The target is a universal stress protein from Cyanophyceae.

Target sequence: MYKKILVAVDDSELGEQVFQTALDLAQHYQARMMLIHVLSPTHESYPDPIFTTPLASGVYVGLHEEVMRAYAEQWENFEQKGLDMLRNLTQIATEKGVPTEFTQALGDAGRAICDLAKDWESDLIVLGRRGLKGLSEFFLGSVSNYVLHNAHCCVLTVQRRRD

Starting minibinder sequence: HELTEEEAEEKLKELAEDILKNKEDYGAGAVANADPAQAKMLNPKLTAEDKKELLKDFQKFAEEMKKRAKKRKERNPRYRQ

Folding the sequences together gives this model.
């Protein structure tokens, strides 16, 4: 049934469950996978160093060259960690007999996922059902909500286990 | 020529738009600063002197981030086109 499975991953516990779910399906259907990791400006796990000083108080004390360099290095490290994760997951899937490719995208996650799904002609998108923290586990996250409304193909949302 | 407050504010708006248009070059932290909903780069409570200093700092930052982005693209050509 499914032959080309697009998997949206990150380095969270939910992201591990997303990958494992997709891998199980790909093995069952003898499908191939495309992994996507989107570096999104609004993702809560991104570095938020001194550079994003709270300017709401109306006080600006300057941005030292050392702070700018530290931010740049942190962003580069975050980008590289994402690539390392993608390579590792790809190796795991390949070792389990699932042909797998990967892409890292930057920007809006929902749009990047849908655009790649269309360009790669996926027949299934697997992603996390990330919502508001806590009591809203049944609420769709902005990314999964966008993908469910805009995808050209089937969408499977993986829900985090409570506790 | 010293920048007026209005000139500094206009240039900050232009820089914020460039950051939002080129998110990949600047990274998530810079994008958060440029987001008008977060009132960071374009905070109306900043003094004229603060706006001028912020502009100078973010212009240096933008030059550095674009330079680094160019080098990263040269090292990692695997990005999908």
């Amino acid at each position: 049934m499914y032959k080309k499975i697009l998997v949206a991953v990150d380095d969270s516990e939910l992201g591990e469950q997303v990958f494992q779910t997709a891998l199980d399906l790909a093995q069952h259907y003898q499908a191939r996978m495309m992994l996507i990791h989107v570096l999104s400006p609004t993702h809560e796990s991104y570095p938020d160093p001194i550079f994003t000083t709270p300017l709401a108080s109306g006080v600006y004390v300057g941005l030292h060259e050392e702070v700018m360099r530290a931010y740049a290095e942190q962003w580069e490290n975050f980008e590289q960690k994402g690539l390392d994760m993608l390579r590792n997951l790809t190796q795991i899937a390949t070792e389990k007999g699932v042909p797998t490719e990967f892409t890292q995208a930057l920007g809006d996650a929902g749009r990047a996922i849908c655009d790649l799904a269309k360009d790669w002609e996926s027949d299934l998108i697997v992603l996390g059902r990330r919502g508001l923290k806590g009591l809203s586990e049944f609420f769709l996250g902005s990314v999964s909500n966008y993908v469910l409304h805009n995808a050209h193909c089937c969408v499977l949302t993986v829900q985090r286990r409570r506790d | 020529h010293e920048l007026t407050e209005e000139e500094a504010e206009e240039k900050l708006k232009e820089l914020a738009e460039d950051i939002l248009k080129n998110k990949e070059d600047y990274g998530a932290g810079a994008v958060a600063n440029a987001d008008p909903a977060q009132a960071k780069m374009l905070n109306p409570k900043l003094t004229a002197e603060d706006k001028k200093e912020l502009l100078k700092d973010f212009q240096k930052f933008a030059e550095e981030m674009k330079k680094r982005a160019k080098k990263r693209k040269e090292r990692n050509p695997r990005y999908r086109q």

All structures and outcomes here are computed predictions, untested by experiment.

## Candidate 1: R72->Q

Binder R72, in helix 3, forms salt bridges with target E76 and E79. The prediction is that R72->Q may make the binder more potent, and it becomes the template, the design on which further substitutions are made. Q72 hydrogen-bonds to target Q80, and the pose shifts: binder Y26 and G27 release target Y71, while helix 2 gains target W75, E79 and L106. That repositioning may outweigh the lost salt bridges.

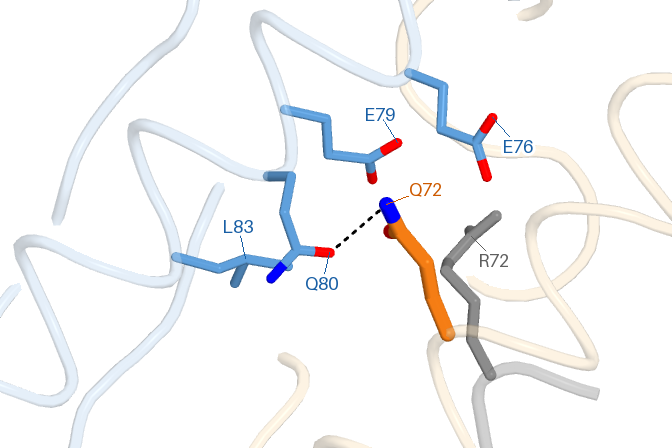
R72->Q with the old binder overlaid on the new pose: old side chain gray, new orange, and target E76, E79, Q80 and L83 blue. These views use one predicted model apiece and draw its polar contacts as dashes; the discussion ignores those that don't recur across predictions.

## Candidate 2: R78->N

R78, in the binder's C-terminal loop, rests against target F102. For predicted binding, R78->N is beneficial, and it is kept. N78 only grazes the target, but the pose moves again, bringing binder V31, P36 and A37 onto target P41, P49 and F51 as some other contacts lapse. The gain probably comes from this reseating.

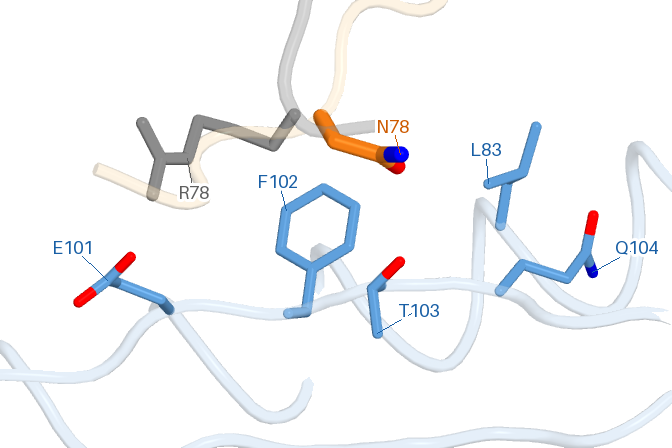
R78->N beside target L83 and E101 through Q104.

## Candidate 3: K23->Y

Binder loop residue K23 lies against target L106 and G107. In the modelled complex, K23->Y binds far less favorably than the template and is dropped. The variant cannot be placed reliably, so contacts offer no explanation.

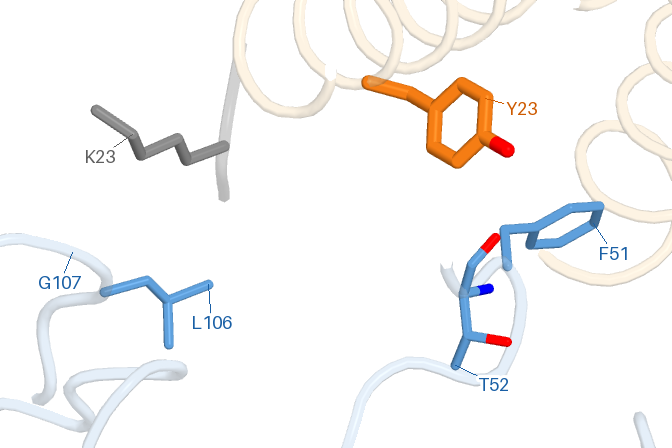
K23->Y overlaid on the earlier pose, with target F51, T52, L106 and G107.

## Candidate 4: D57->N

Binder D57, in helix 3, hydrogen-bonds to target Y60 and the L63 backbone. D57->N is classed as strongly affinity-reducing in the prediction, so aspartate stays. N57 loses both bonds and merely brushes the target. Exchanging an acceptor oxygen for a donor NH2, and losing the charge, likely undoes this polar anchor.

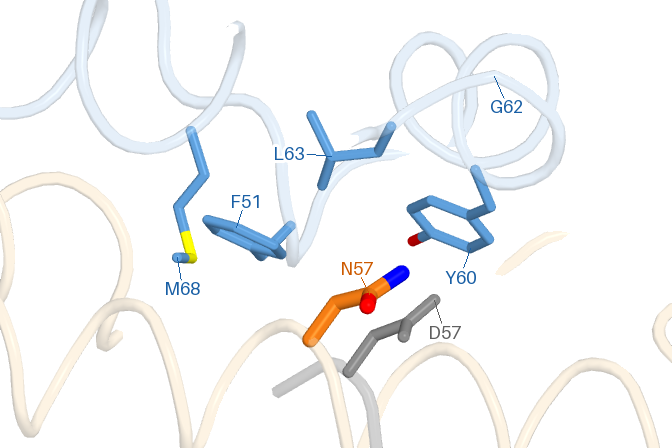
D57->N among target F51, Y60, G62, L63 and M68.

## Candidate 5: K40->L

Binder K40, in helix 2, hydrogen-bonds to the backbone of target T52 and T53 and touches Y60. K40->L seems favorable to modelled binding and joins the template. Leucine sits against target T52 and Y60, and binder D57 gains contact with target F51. Nonpolar packing apparently suits this site better than a charge that is costly to desolvate.

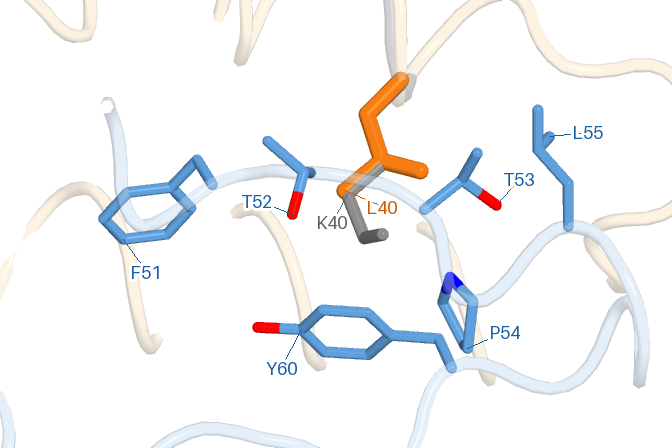
K40->L with target F51 through L55 and Y60.

## Candidate 6: N78->G

Binder N78 just skims target F102. With N78->G, predicted binding is essentially preserved, and the template is unchanged. Glycine makes no lasting contact, suggesting that the asparagine side chain contributes little.

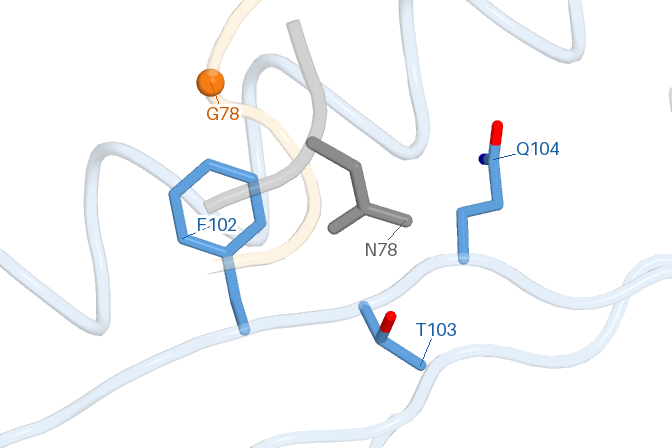
N78->G near target F102, T103 and Q104.

## Candidate 7: E53->Q

Binder E53, in helix 3, leans on target Y60. E53->Q is expected to leave the binder about equally potent and is not adopted. Glutamine makes the same contact, so the charge looks dispensable.

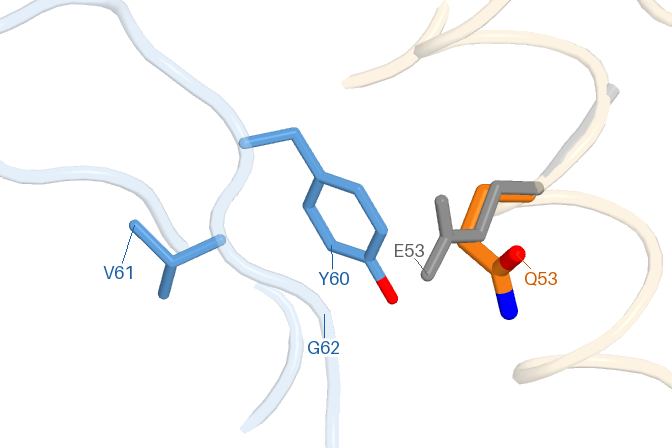
E53->Q beside target Y60, V61 and G62.

## Candidate 8: N33->V

Binder N33, in helix 2, nestles against target P49 and F51, hydrogen-bonding to Y71 and the backbone of I50 and F51. For computed binding, N33->V is very harmful, and it is discarded. Valine touches target F51, M68 and Y71 in a shifted pose, and binder A37, L54 and D57 all lose F51. Its side chain cannot hydrogen-bond, which plausibly loosens the hold on this target loop.

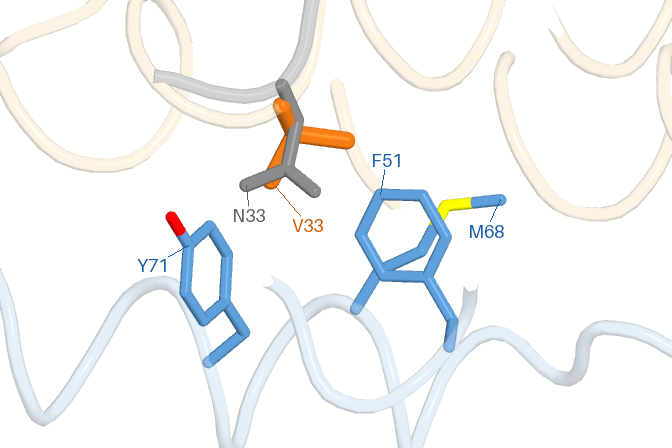
N33->V with target F51, M68 and Y71, the old binder overlaid on the new pose.

## Candidate 9: L40->M

Binder L40 contacts target T52 and Y60. In the modelled complex, L40->M binds about as favorably as the template, which retains leucine. Methionine also reaches target F51, T53 and P54, but leucine may already supply the packing that matters.

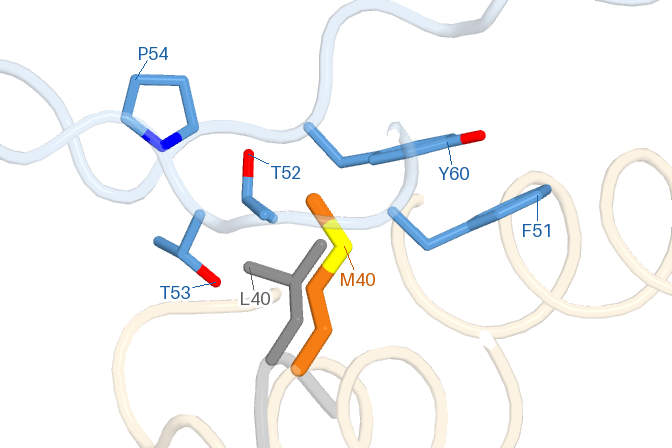
L40->M with target F51 through P54 and Y60.

## Candidate 10: N78->K

Binder N78 has only its glancing contact with target F102. N78->K is classed as affinity-neutral in the prediction and is not kept. Lysine is similarly detached, so removing positive charge probably does not explain the earlier benefit of replacing arginine.

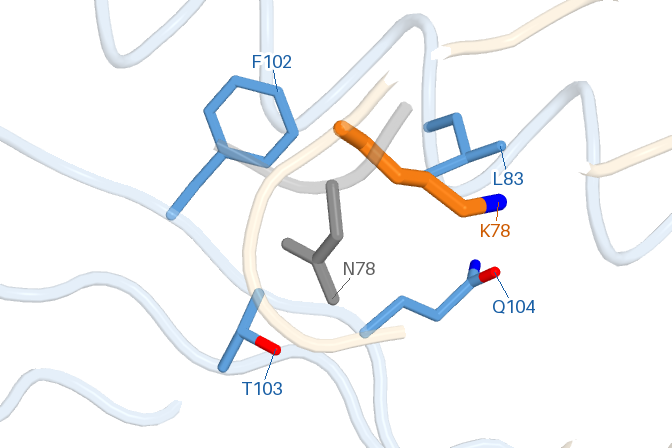
N78->K near target L83 and F102 through Q104.

## Candidate 11: N33->Q

Binder N33 links target Y71 to the I50 and F51 backbone. Placed in the template, N33->Q seems unfavorable to predicted binding and is set aside. Glutamine keeps those hydrogen bonds, though binder D57 loses target F51 and M68. The amide alone appears insufficient; the extra methylene may disturb nearby packing.

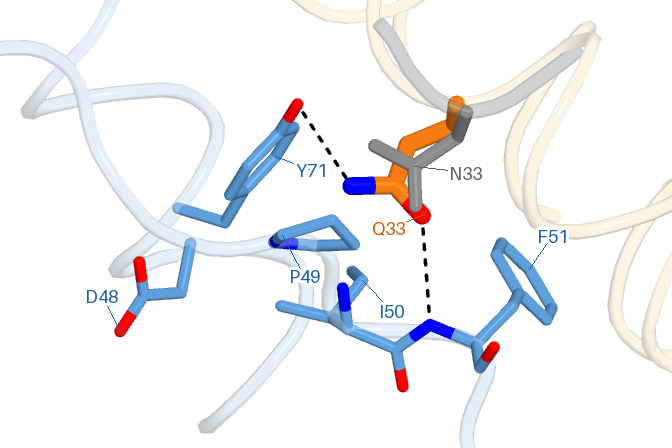
N33->Q with target D48 through F51 and Y71.

## Candidate 12: N33->F

Besides its hydrogen bonds, binder N33 fits against target P49 and F51. With N33->F, predicted binding is sharply diminished, so asparagine remains. The ring meets target I50, L63 and Y71 without hydrogen bonds, while binder K23, P36 and A37 lose contacts. Together, these variants suggest that the site needs both an amide and a short side chain.

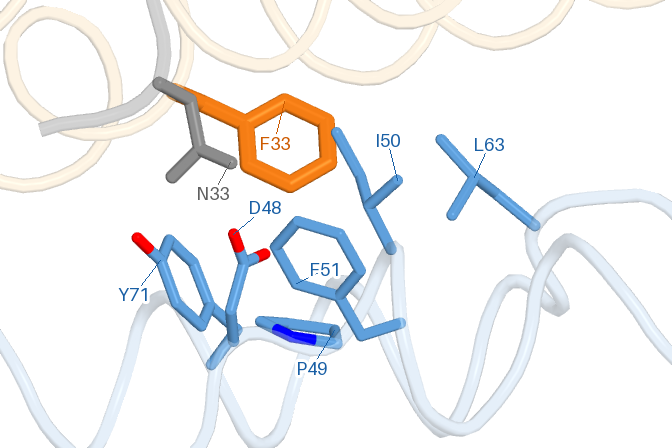
N33->F with target D48 through F51, L63 and Y71.

## Candidate 13: Y79->R

Y79, in the binder's terminal loop, lies on target F102. Y79->R is predicted to leave potency about equal, and the template stands. Arginine lies on target L83 instead, perhaps an even trade.

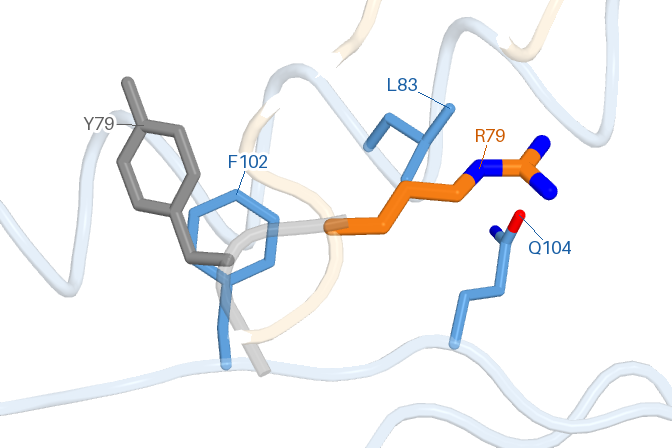
Y79->R near target L83, F102 and Q104.

## Candidate 14: P36->A + E64->L + N78->G + Y79->N

Binder P36, in helix 2, touches target P49, and E64, in helix 3, grazes target R69. Binder N78 brushes target F102, on which Y79 rests. For predicted binding, the combination is beneficial and becomes the template.

A36 keeps target P49, L64 spreads over target M68, R69 and A72, and G78 stays peripheral. N79 contacts target L83 and F102 and hydrogen-bonds to the Q104 backbone. The added helix packing and backbone bond are plausible contributors, but no single substitution can be credited; N78->G alone is predicted to be neutral.

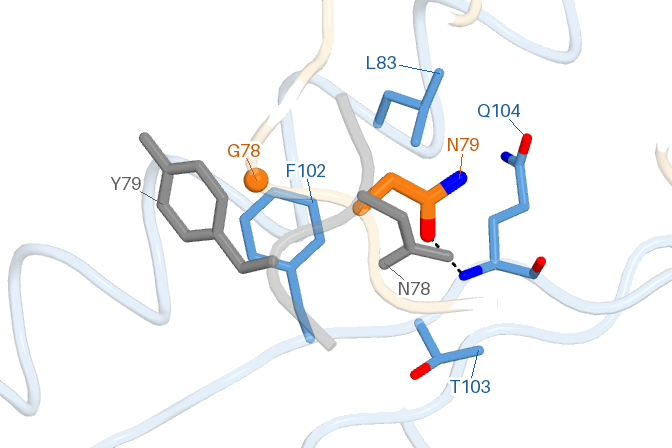
Y79->N + N78->G beside target L83 and F102 through Q104.

## Candidate 15: A36->S + A37->I + N76->R + R80->H

Binder A36 and A37, in helix 2, touch target P49 and F51 respectively. In the terminal loop, N76 hydrogen-bonds to target Q80 and R87, and the R80 backbone to target F102 and T103. In the modelled complex, this variant binds less favorably than the template and is not retained.

S36 adds a bond to the target F51 backbone, I37 keeps that ring, and R76 trades its hydrogen bonds for a salt bridge with target E79. H80 disengages, and binder L40 loses target Y60. Weaker anchoring of the tail may be responsible, though the substitutions cannot be separated.

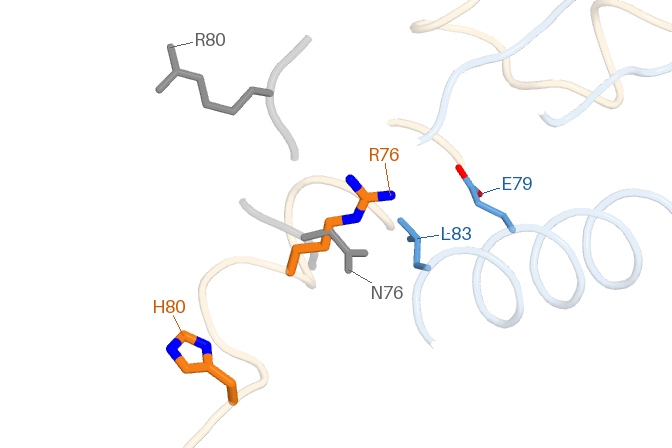
R80->H + N76->R with target E79 and L83, the old binder overlaid on the new pose.

## What this target wants

The best design is candidate 14, carrying P36->A + K40->L + E64->L + R72->Q + R78->G + Y79->N. Its interface is confidently modelled, and it is predicted to bind far better than the starting design.

Final sequence: HELTEEEAEEKLKELAEDILKNKEDYGAGAVANADAAQALMLNPKLTAEDKKELLKDFQKFAELMKKRAKKQKERNPGNRQ

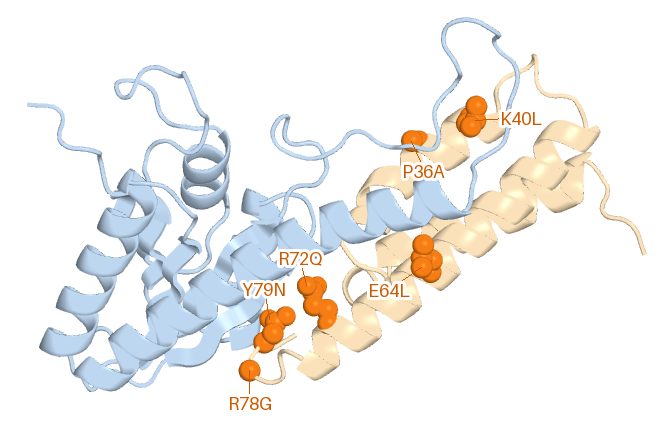
The final complex, with the target pale blue, the binder pale orange and substituted side chains as orange spheres.

The predictions favor precise polar anchors surrounded by nonpolar packing. Binder N33 holds target Y71 and the I50 and F51 backbone, while binder D57 holds target Y60 and the L63 backbone. Around them, leucine or methionine suits binder position 40. Binder L54, F58 and F61, never varied, cover target F51, and binder L64 meets the target helix at M68 and A72.

Toward the edges, the favored design keeps K23 against target L106 and places neutral amides at 72, 76 and 79 near target Q80, R87 and Q104, although the evidence for 76 and 79 comes from combined substitutions. Binder position 53 tolerates glutamine, and 78 accepts asparagine, glycine or lysine.

The predictions disfavor a longer or nonpolar side chain at binder position 33, asparagine at 57, tyrosine at 23, lysine at 40, and arginine at 72 or 78. Extra contacts or salt bridges do not by themselves ensure better predicted binding.